Mutating a minibinder against ribosomal protein bS6

The target was small ribosomal subunit protein bS6 from Mycoplasmatota, possibly a single domain of it.

Target sequence: MSKYEIMLMLDPKENIEFVSKLVEEVFTGKADKIEKLPFSELAYPVNKSTVATYILINISATGDEIKEFRRRANISKTVWRELIINLDKERGFAPKPKSKYKLWAEAKEEQKRNAFEALQAQRRAERAERMQQYKDRAEKAKREEQTK

Starting binder, 70 residues: DARRRLIRVLFDMFGVEKTRRLAAELGPPPPYPPPGKSVVTDDLPPELRAAARRALRLMKAVILERAAAQ

This is the structural model for those sequences.
Amino acid sequence: MSKYEIMLMLDPKENIEFVSKLVEEVFTGKADKIEKLPFSELAYPVNKSTVATYILINISATGDEIKEFRRRANISKTVWRELIINLDKERGFAPKPKSKYKLWAEAKEEQKRNAFEALQAQRRAERAERMQQYKDRAEKAKREEQTK
Amino acid sequence: DARRRLIRVLFDMFGVEKTRRLAAELGPPPPYPPPGKSVVTDDLPPELRAAARRALRLMKAVILERAAAQ
Repeated sequence: MSKYEIMLMLDPKENIEFVSKLVEEVFTGKADKIEKLPFSELAYPVNKSTVATYILINISATGDEIKEFRRRANISKTVWRELIINLDKERGFAPKPKSKYKLWAEAKEEQKRNAFEALQAQRRAERAERMQQYKDRAEKAKREEQTK
Repeated sequence: DARRRLIRVLFDMFGVEKTRRLAAELGPPPPYPPPGKSVVTDDLPPELRAAARRALRLMKAVILERAAAQ
């Protein structure tokens, strides 16, 4: 018996009642908390959607119950991603090793992040300028037509 | 494997920027289609368990910060 924290990323059309029923069917114990989170926007599209529903579950369960919950969630088409944390086994661990692969990955990720951020900022600025220029030209053309 | 699933799940749920520091330990995300959609830390080596727990904790903090700002 361990404490678990489960985060589900669901199809935005799905609701908390689906999750409550799934929990009730799989777990013999009562969930400490089943909560829909206010966070719904995705960093990039998943399943052609830019939004998702996030449900957080806190529950005490056995490993076998967790395996069954995962099995049912894997079958469900509305459960897009699932992360299950065993809180009792993870509490005291602090990973510290630095390998040359890790150092390489950090350097590459930093380069990609910097380039991506600069590109995104440039795209937003360019889009805003084009939209404003188009709006200004359309308004000016409309005014000139009206004075004729 | 579980490592590849973890990386994909974390990136899809939390985005590249929020998990950047943790993802440096895990490596680049695998391409689509995803290797799997579900991860449990019981199946992970200790360093990946800690990475997953830290990622979830950071995401909860972001959600609370957004809620307070609204």

All structures and outcomes described here were computed, and none was measured in an experiment.

Round 1 changed R to Q at position 8 and R to L at position 20 of the binder. Predicted affinity fell. R8, in the first helix, had hydrogen bonded to target Y44, which the shorter glutamine only grazed. Position 20, in the second helix, had no steady contact with the target either way. The lost hydrogen bond was a plausible cause, although the mutations were not tested separately. The starting design remained the parent sequence.

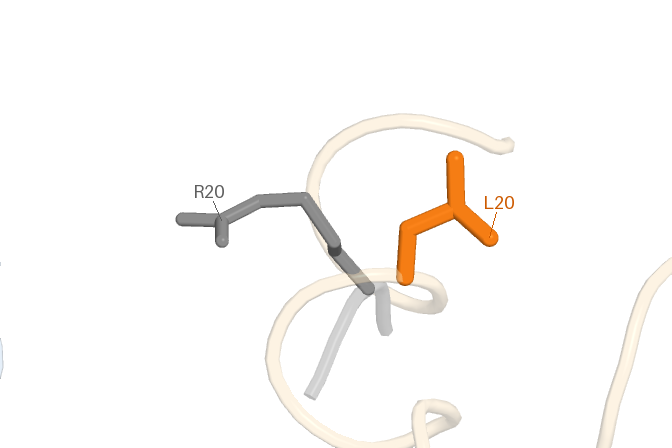
R to L at position 20, with the old binder laid onto the new pose and no target residue near enough to draw; close-ups show old side chains in gray, new ones in orange and target residues in blue. The close-ups each come from a single predicted structure, whose polar contacts are dashed; some don't hold up in repeat predictions, and the text doesn't count them.

Round 2 changed A to E at position 24 and D to E at position 43. The modelled interface improved. Position 24, in the second helix, stayed clear of the target. In the loop after the binder's strand, D43 had formed a salt bridge with target R70, and E43 kept it. The longer acid may have reached the arginine more comfortably, or E24 may have helped the binder's own helix, but the contacts did not settle this. Both mutations entered the parent sequence.

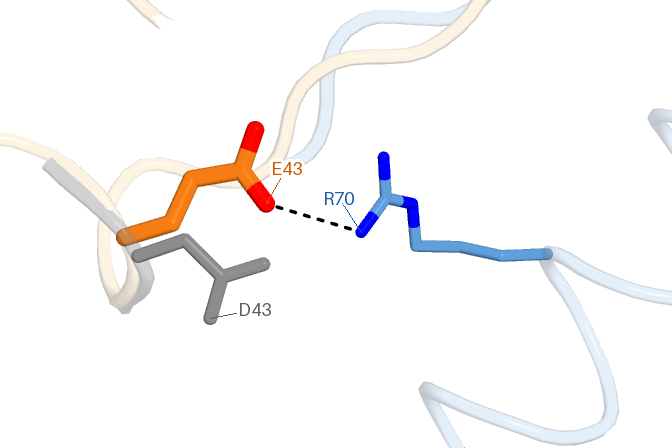
D to E at position 43, with target R70.

Round 3 changed L to A at position 10 and E to R at position 43. The predicted loss was large, and the binder could not be placed reliably. L10, in the first helix, had only brushed target L83, while E43 had paired with target R70. Putting a positive charge beside R70 probably replaced attraction with repulsion, and trimming the leucine may also have loosened the binder's helical packing. Neither mutation was kept.

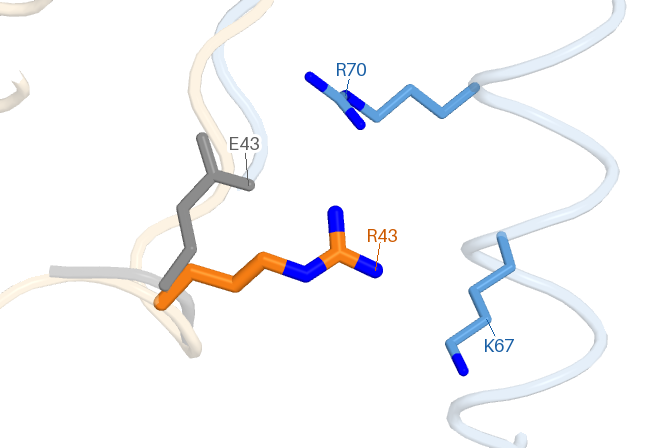
E to R at position 43, with target K67 and R70.

Round 4 changed S to A at position 38 and A to H at position 50, which was expected to reduce affinity. S38, on the binder's strand, had hydrogen bonded to target R70 and E82. Alanine still touched both but made none of those bonds, suggesting that the small hydroxyl suited this charged spot. In the third helix, H50 lost the faint contact that alanine had with target E90. The parent sequence stood.

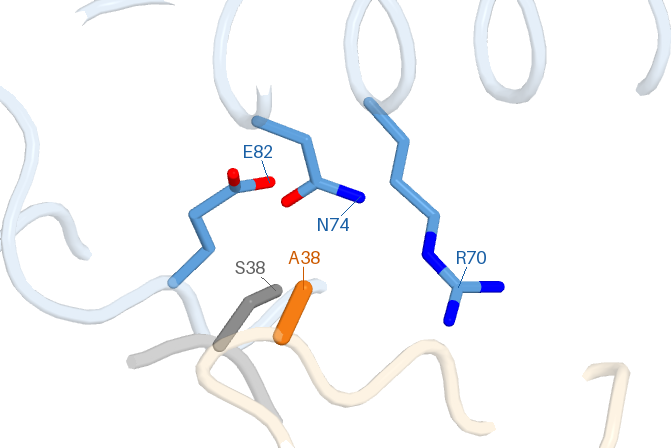
S to A at position 38, with target R70, N74 and E82.

Round 5 changed S to M at position 38 and R to W at position 53. Predicted affinity fell sharply, and no dependable binding arrangement emerged. Methionine could not offer serine's hydroxyl to target R70 and E82, and needed more room. R53, in the third helix, had rested against target E90, an acidic neighbor presumably better matched by arginine than by a bulky neutral ring. Either mutation could have been responsible, and both were dropped.

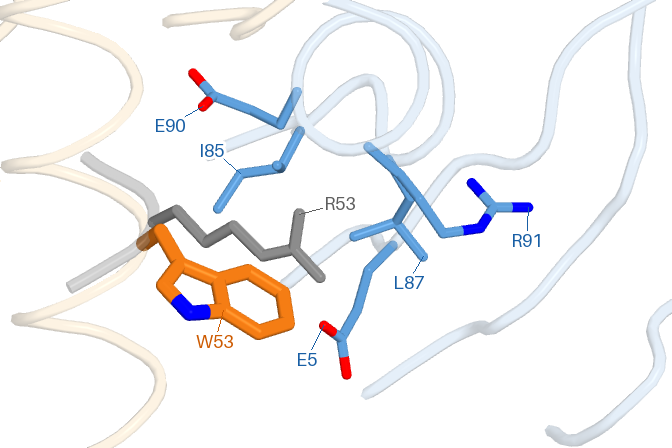
R to W at position 53, laid onto the parent's pose, with target E5, I85, L87, E90 and R91.

Round 6 changed L to Q at position 10 and R to W at position 49. The modelled interface deteriorated badly. Q10 lost leucine's light touch on target L83. In the third helix, R49 had grazed target K89 and E90, whereas W49 lay against K89 and R91. The binder shifted, and its M13 lost contact with target E82 and L83. Together with round 3, this hinted that position 10 needed a sizeable hydrophobic side chain, though neither round isolated it. The variant was discarded.

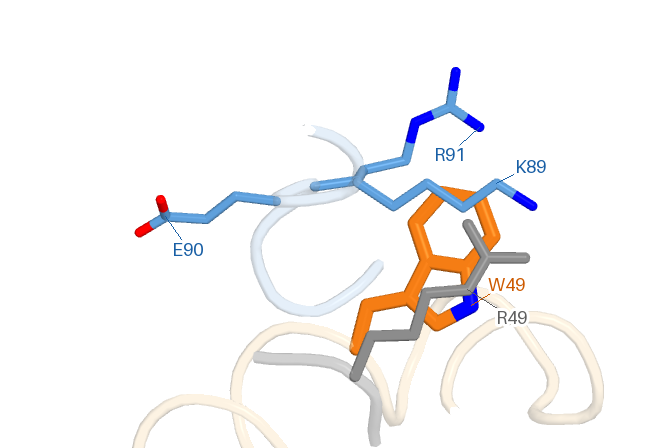
R to W at position 49, with the old binder laid onto the new pose and target K89, E90 and R91 drawn.

Round 7 changed D to Y at position 42 and E to K at position 43. A large predicted loss followed, with the binder's placement left uncertain. D42 had hydrogen bonded to target Y4 and N86 and formed a salt bridge with K89, and E43 had bridged to target R70. The mutations stripped both negative charges from a loop facing basic residues. As in round 3, a positive residue at 43 seemed a poor partner for R70. The parent sequence was unchanged.

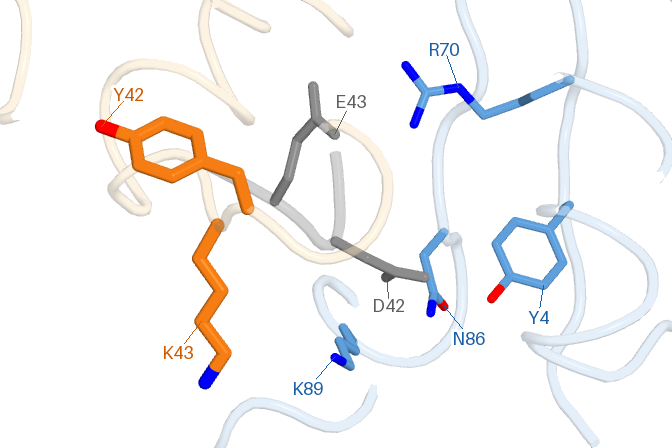
D to Y at position 42 and E to K at position 43, laid onto the parent's pose, with target Y4, R70, N86 and K89.

Round 8 changed R to T at position 8 and S to D at position 38. Predicted affinity dropped steeply, and the complex could not be modelled with confidence. Threonine was probably too short for the hydrogen bond R8 had made to target Y44. Aspartate at 38 might have suited target R70, but it also brought a negative charge next to target E82. The alanine, methionine and aspartate results were all consistent with a preference for a small, neutral hydrogen-bonding residue there. Neither mutation was retained.

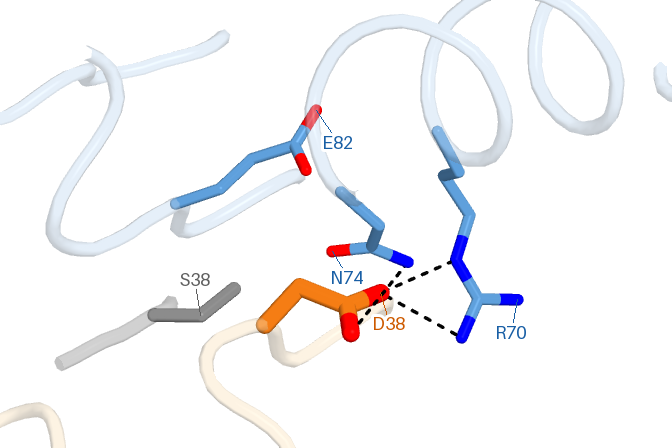
S to D at position 38, with target R70, N74 and E82.

Round 9 changed R to E at position 5 and A to V at position 67, and was expected to reduce affinity greatly. In the first helix, R5 had sat near the like charge of target R70. Glutamate removed that repulsion but found no steady partner. Late in the third helix, V67 touched target P38 just as alanine had. The binder moved, and its V9 lost contact with target R81, but these differences did little to explain so large a loss. The pair was rejected.

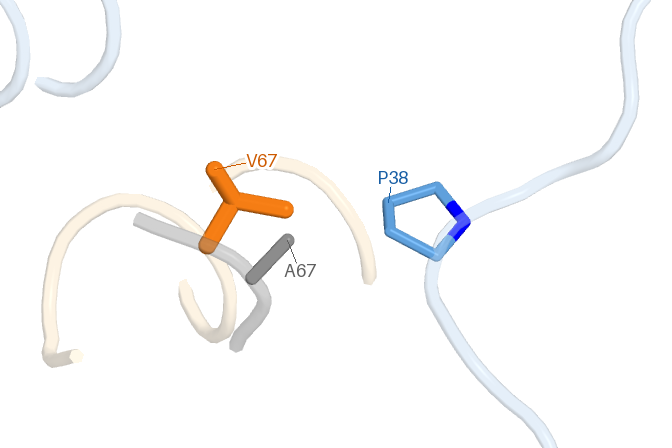
A to V at position 67, with the old binder laid onto the new pose and target P38 drawn.

Round 10 changed L to N at position 6 and R to Q at position 53. The predicted loss was again large, with no trustworthy placement of the binder. L6 had only skimmed target L83, so any harm from asparagine may have come through the first helix, which a polar residue with low helix propensity could destabilize. Glutamine at 53 removed the positive charge beside target E90, as tryptophan had. The parent sequence stayed.

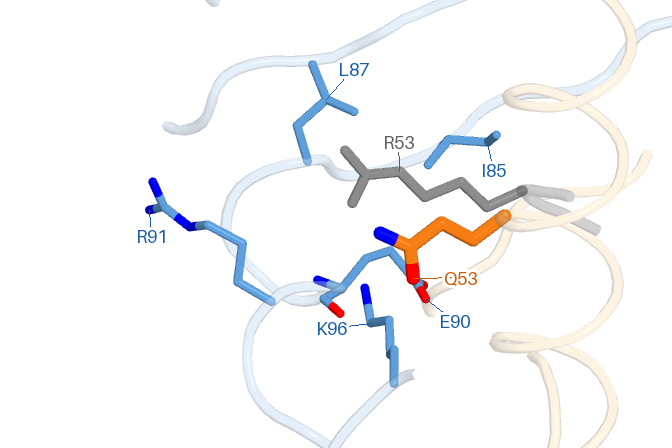
R to Q at position 53, with target I85, L87, E90, R91 and K96.

Round 11 changed V to F at position 40 and T to S at position 41. The modelled interface deteriorated severely. V40, on the strand, had nestled against target R70 and I84, and phenylalanine also reached Y4 and I66. In the adjoining loop, S41 kept threonine's hydrogen bonds to the backbone of target I84 and N86 and its contact with I85. However, binder D42 lost its hydrogen bond to target Y4, and binder M13 lost target E82 and L83. The ring may have crowded the site despite touching more of it. This variant was not carried forward.

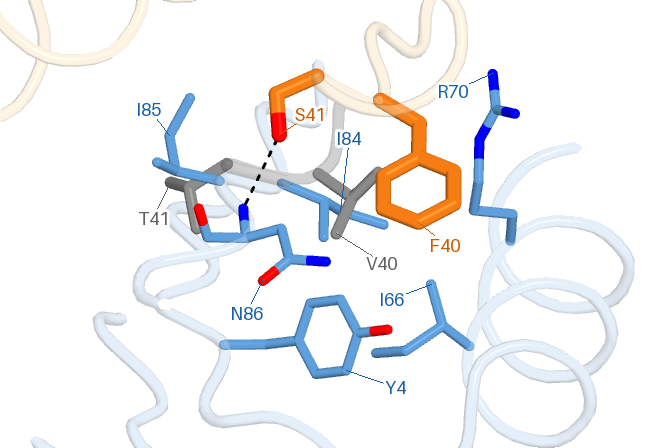
V to F at position 40 and T to S at position 41, with target Y4, I66, R70, I84, I85 and N86.

Round 12 changed P to D at position 34 and K to H at position 37. Predicted affinity fell a long way. Both positions lay in the loop before the strand. P34 had lightly touched target R81, and aspartate made no steady contact. K37 had hydrogen bonded to the backbone of target A73, N74, S76 and V79, where a helix gives way to a loop. Histidine kept a hydrogen bond to N74 and the backbone pairing with target E82, but lost the rest of that network. Lysine's reach and charged tip probably suited the clustered carbonyls better. Both mutations were set aside.

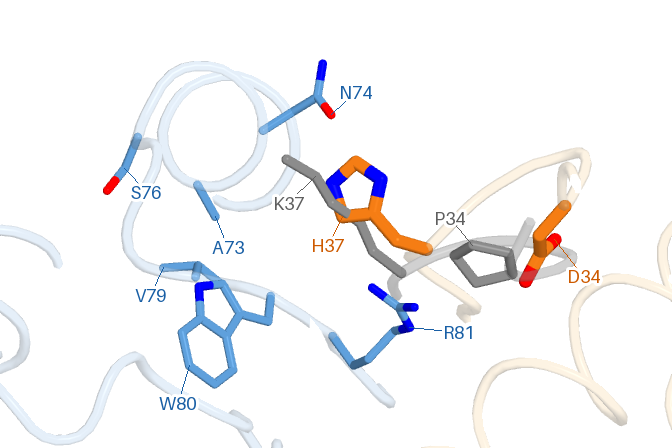
K to H at position 37 and P to D at position 34, with target A73, N74, S76, V79, W80 and R81.

Round 13 changed M to W at position 13 and T to S at position 41, giving a predicted gain. M13, in the first helix, had occupied a patch formed by target M7, L8, M9, Y54, R81, E82 and L83. The binder shifted so that W13 lay against R81 and E82, with a backbone hydrogen bond to R81. Binder F14 took over most of the patch and binder L10 settled against target L83, while binder R8 lost its bond to target Y44. S41 again preserved threonine's contacts. The rearrangement suggested that tryptophan drove the gain by bringing an aromatic neighbor onto the hydrophobic patch, but it was never tested alone. Both mutations joined the parent sequence.

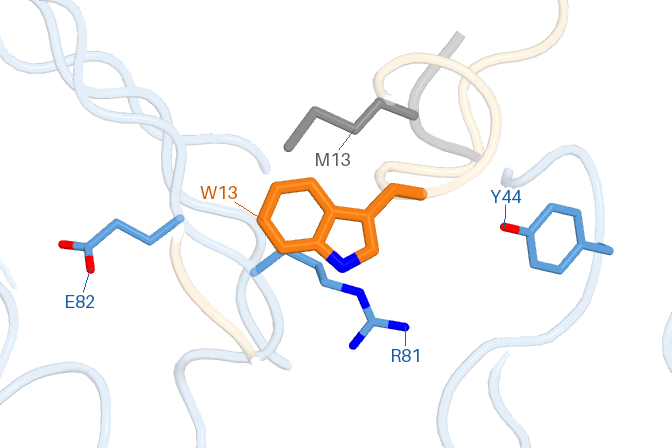
M to W at position 13, with the old binder laid onto the new pose and target Y44, R81 and E82 drawn.

Round 14 changed F to M at position 14 and E to A at position 24. Predicted affinity fell heavily. F14 had contacted target M7, M9, Y54, R81, E82 and L83, with a backbone hydrogen bond to Y54. In a shifted complex, M14 merely grazed target A43, and binder L10, V16 and E17 lost contacts too. Position 24 remained away from the target, so losing the rigid ring was the likelier cause. The parent sequence was retained.

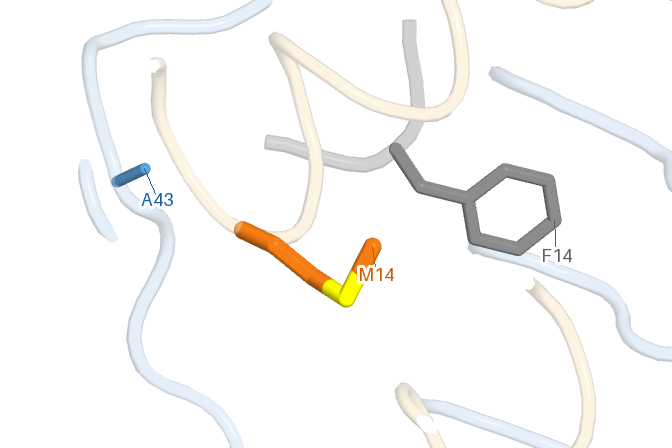
F to M at position 14, with the old binder laid onto the new pose and target A43 drawn.

Round 15 changed K to Q at position 37 and I to L at position 63. The modelled interface deteriorated. Q37 kept the backbone pairing with target E82 and a hydrogen bond to the backbone of V79, but lost those to A73, N74 and S76. Like histidine, it appeared to be an incomplete substitute for lysine. In the third helix, L63 kept isoleucine's contacts with target L37 and Y54 and added F39 as the binder shifted. Neither mutation was adopted.

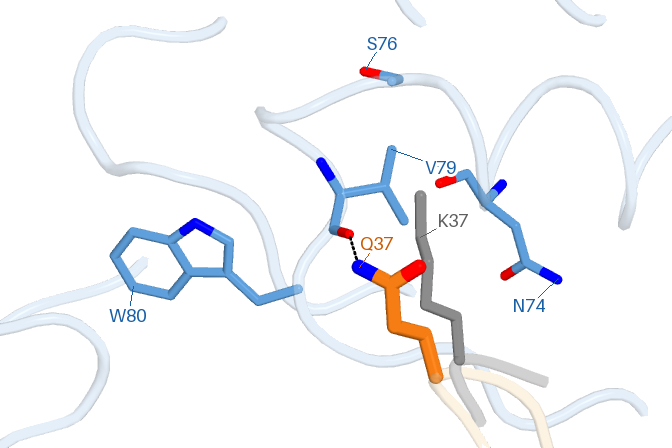
K to Q at position 37, with the old binder laid onto the new pose and target N74, S76, V79 and W80 drawn.

Round 16 changed K to R at position 60 and L to E at position 64, both in the third helix. The result was a large predicted loss, and the binder's position became unreliable. K60 had formed a salt bridge with target E5 and leaned on target L56, while L64 had covered target P38. Arginine preserved the charge but may have fitted poorly, and glutamate set a charge against a nonpolar proline ring. Both mutations were discarded.

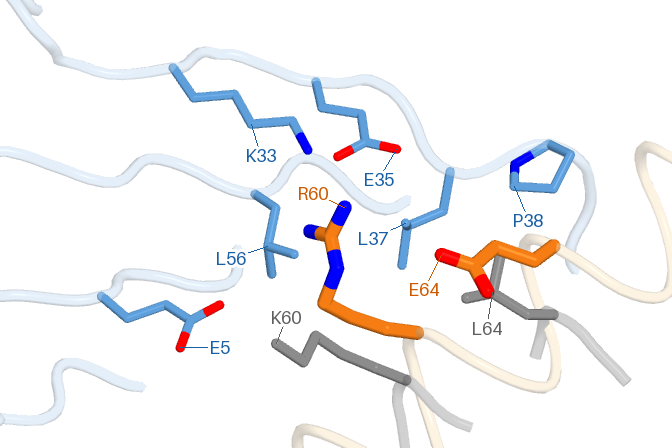
K to R at position 60 and L to E at position 64, laid onto the parent's pose, with target E5, K33, E35, L37, P38 and L56.

Round 17 changed F to M at position 14 and L to E at position 64, a combination expected to reduce affinity substantially. M14 again left the hydrophobic patch and only brushed target A43, and E64 lost leucine's contact with target P38. The binder shifted and its W13 moved onto target M7 and M9, apparently without making up for the phenylalanine. Each mutation had now appeared in two large losses, though never alone. The parent sequence held.

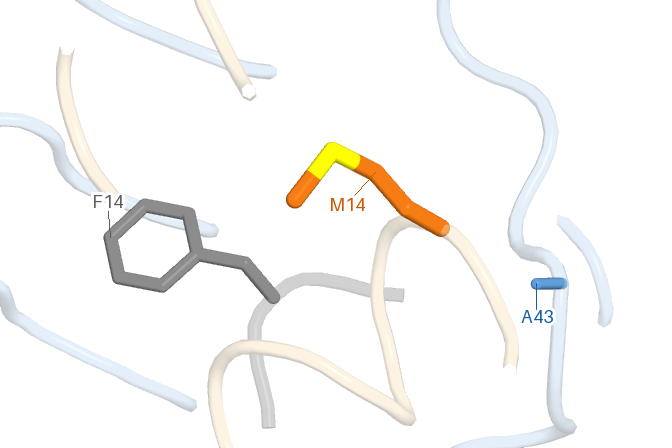
F to M at position 14, with the old binder laid onto the new pose and target A43 drawn.

Round 18 changed A to N at position 50 and R to Y at position 53. Predicted affinity fell markedly. N50 gained a backbone hydrogen bond to target E90, which alanine had hardly touched. Y53 kept arginine's contacts with target I85, L87 and E90 but lost the salt bridge to E90. The binder shifted, and its F14 lost target M7. Tryptophan, glutamine and tyrosine at 53 had each accompanied a large loss, suggesting that the positive charge mattered. The pair was not kept.

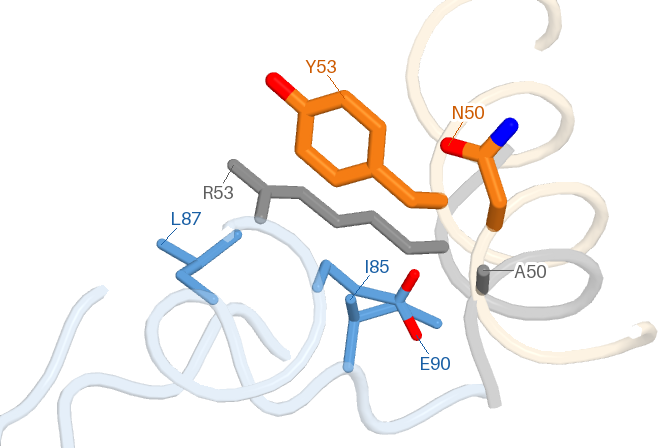
R to Y at position 53 and A to N at position 50, with the old binder laid onto the new pose and target I85, L87 and E90 drawn.

The best design was the one from round 13, carrying M to W at position 13, A to E at position 24, T to S at position 41 and D to E at position 43. Its interface was modelled with confidence, and its predicted affinity was far above that of the starting design.

Final sequence: DARRRLIRVLFDWFGVEKTRRLAEELGPPPPYPPPGKSVVSDELPPELRAAARRALRLMKAVILERAAAQ

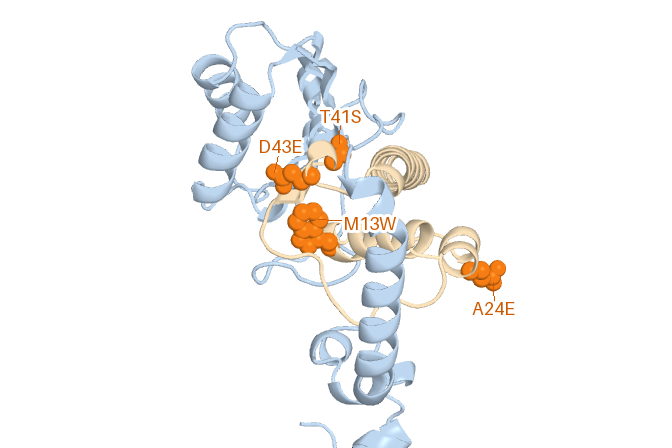
The whole final complex, with the target in pale blue, the binder in pale orange and the side chains that differ from the start as orange spheres.

Although mutations were always tested in pairs, the predictions favored a consistent set of features. Binder residues 37 to 41 paired through their backbone with the target strand at E82 and I84. Along this stretch, the preferred side chains were lysine at 37 for the backbone carbonyls of target A73, N74, S76 and V79, serine at 38 beside target R70 and E82, a compact valine at 40, and serine or threonine at 41. Acids were favored at binder positions 42 and 43, near target Y4, N86, K89 and R70.

In the binder's first helix, the predictions favored W13 against target R81 and E82, F14 on the patch around target M7, M9, Y54 and L83, and leucines at 6 and 10. In the third helix, they favored R53 for target E90, K60 for target E5, and nonpolar L64 against target P38. They disfavored positive charge at 43, bulk at 38 or 40, an acid at 38 or 64, shorter residues at 37, neutral residues at 53, and methionine in place of the ring at 14.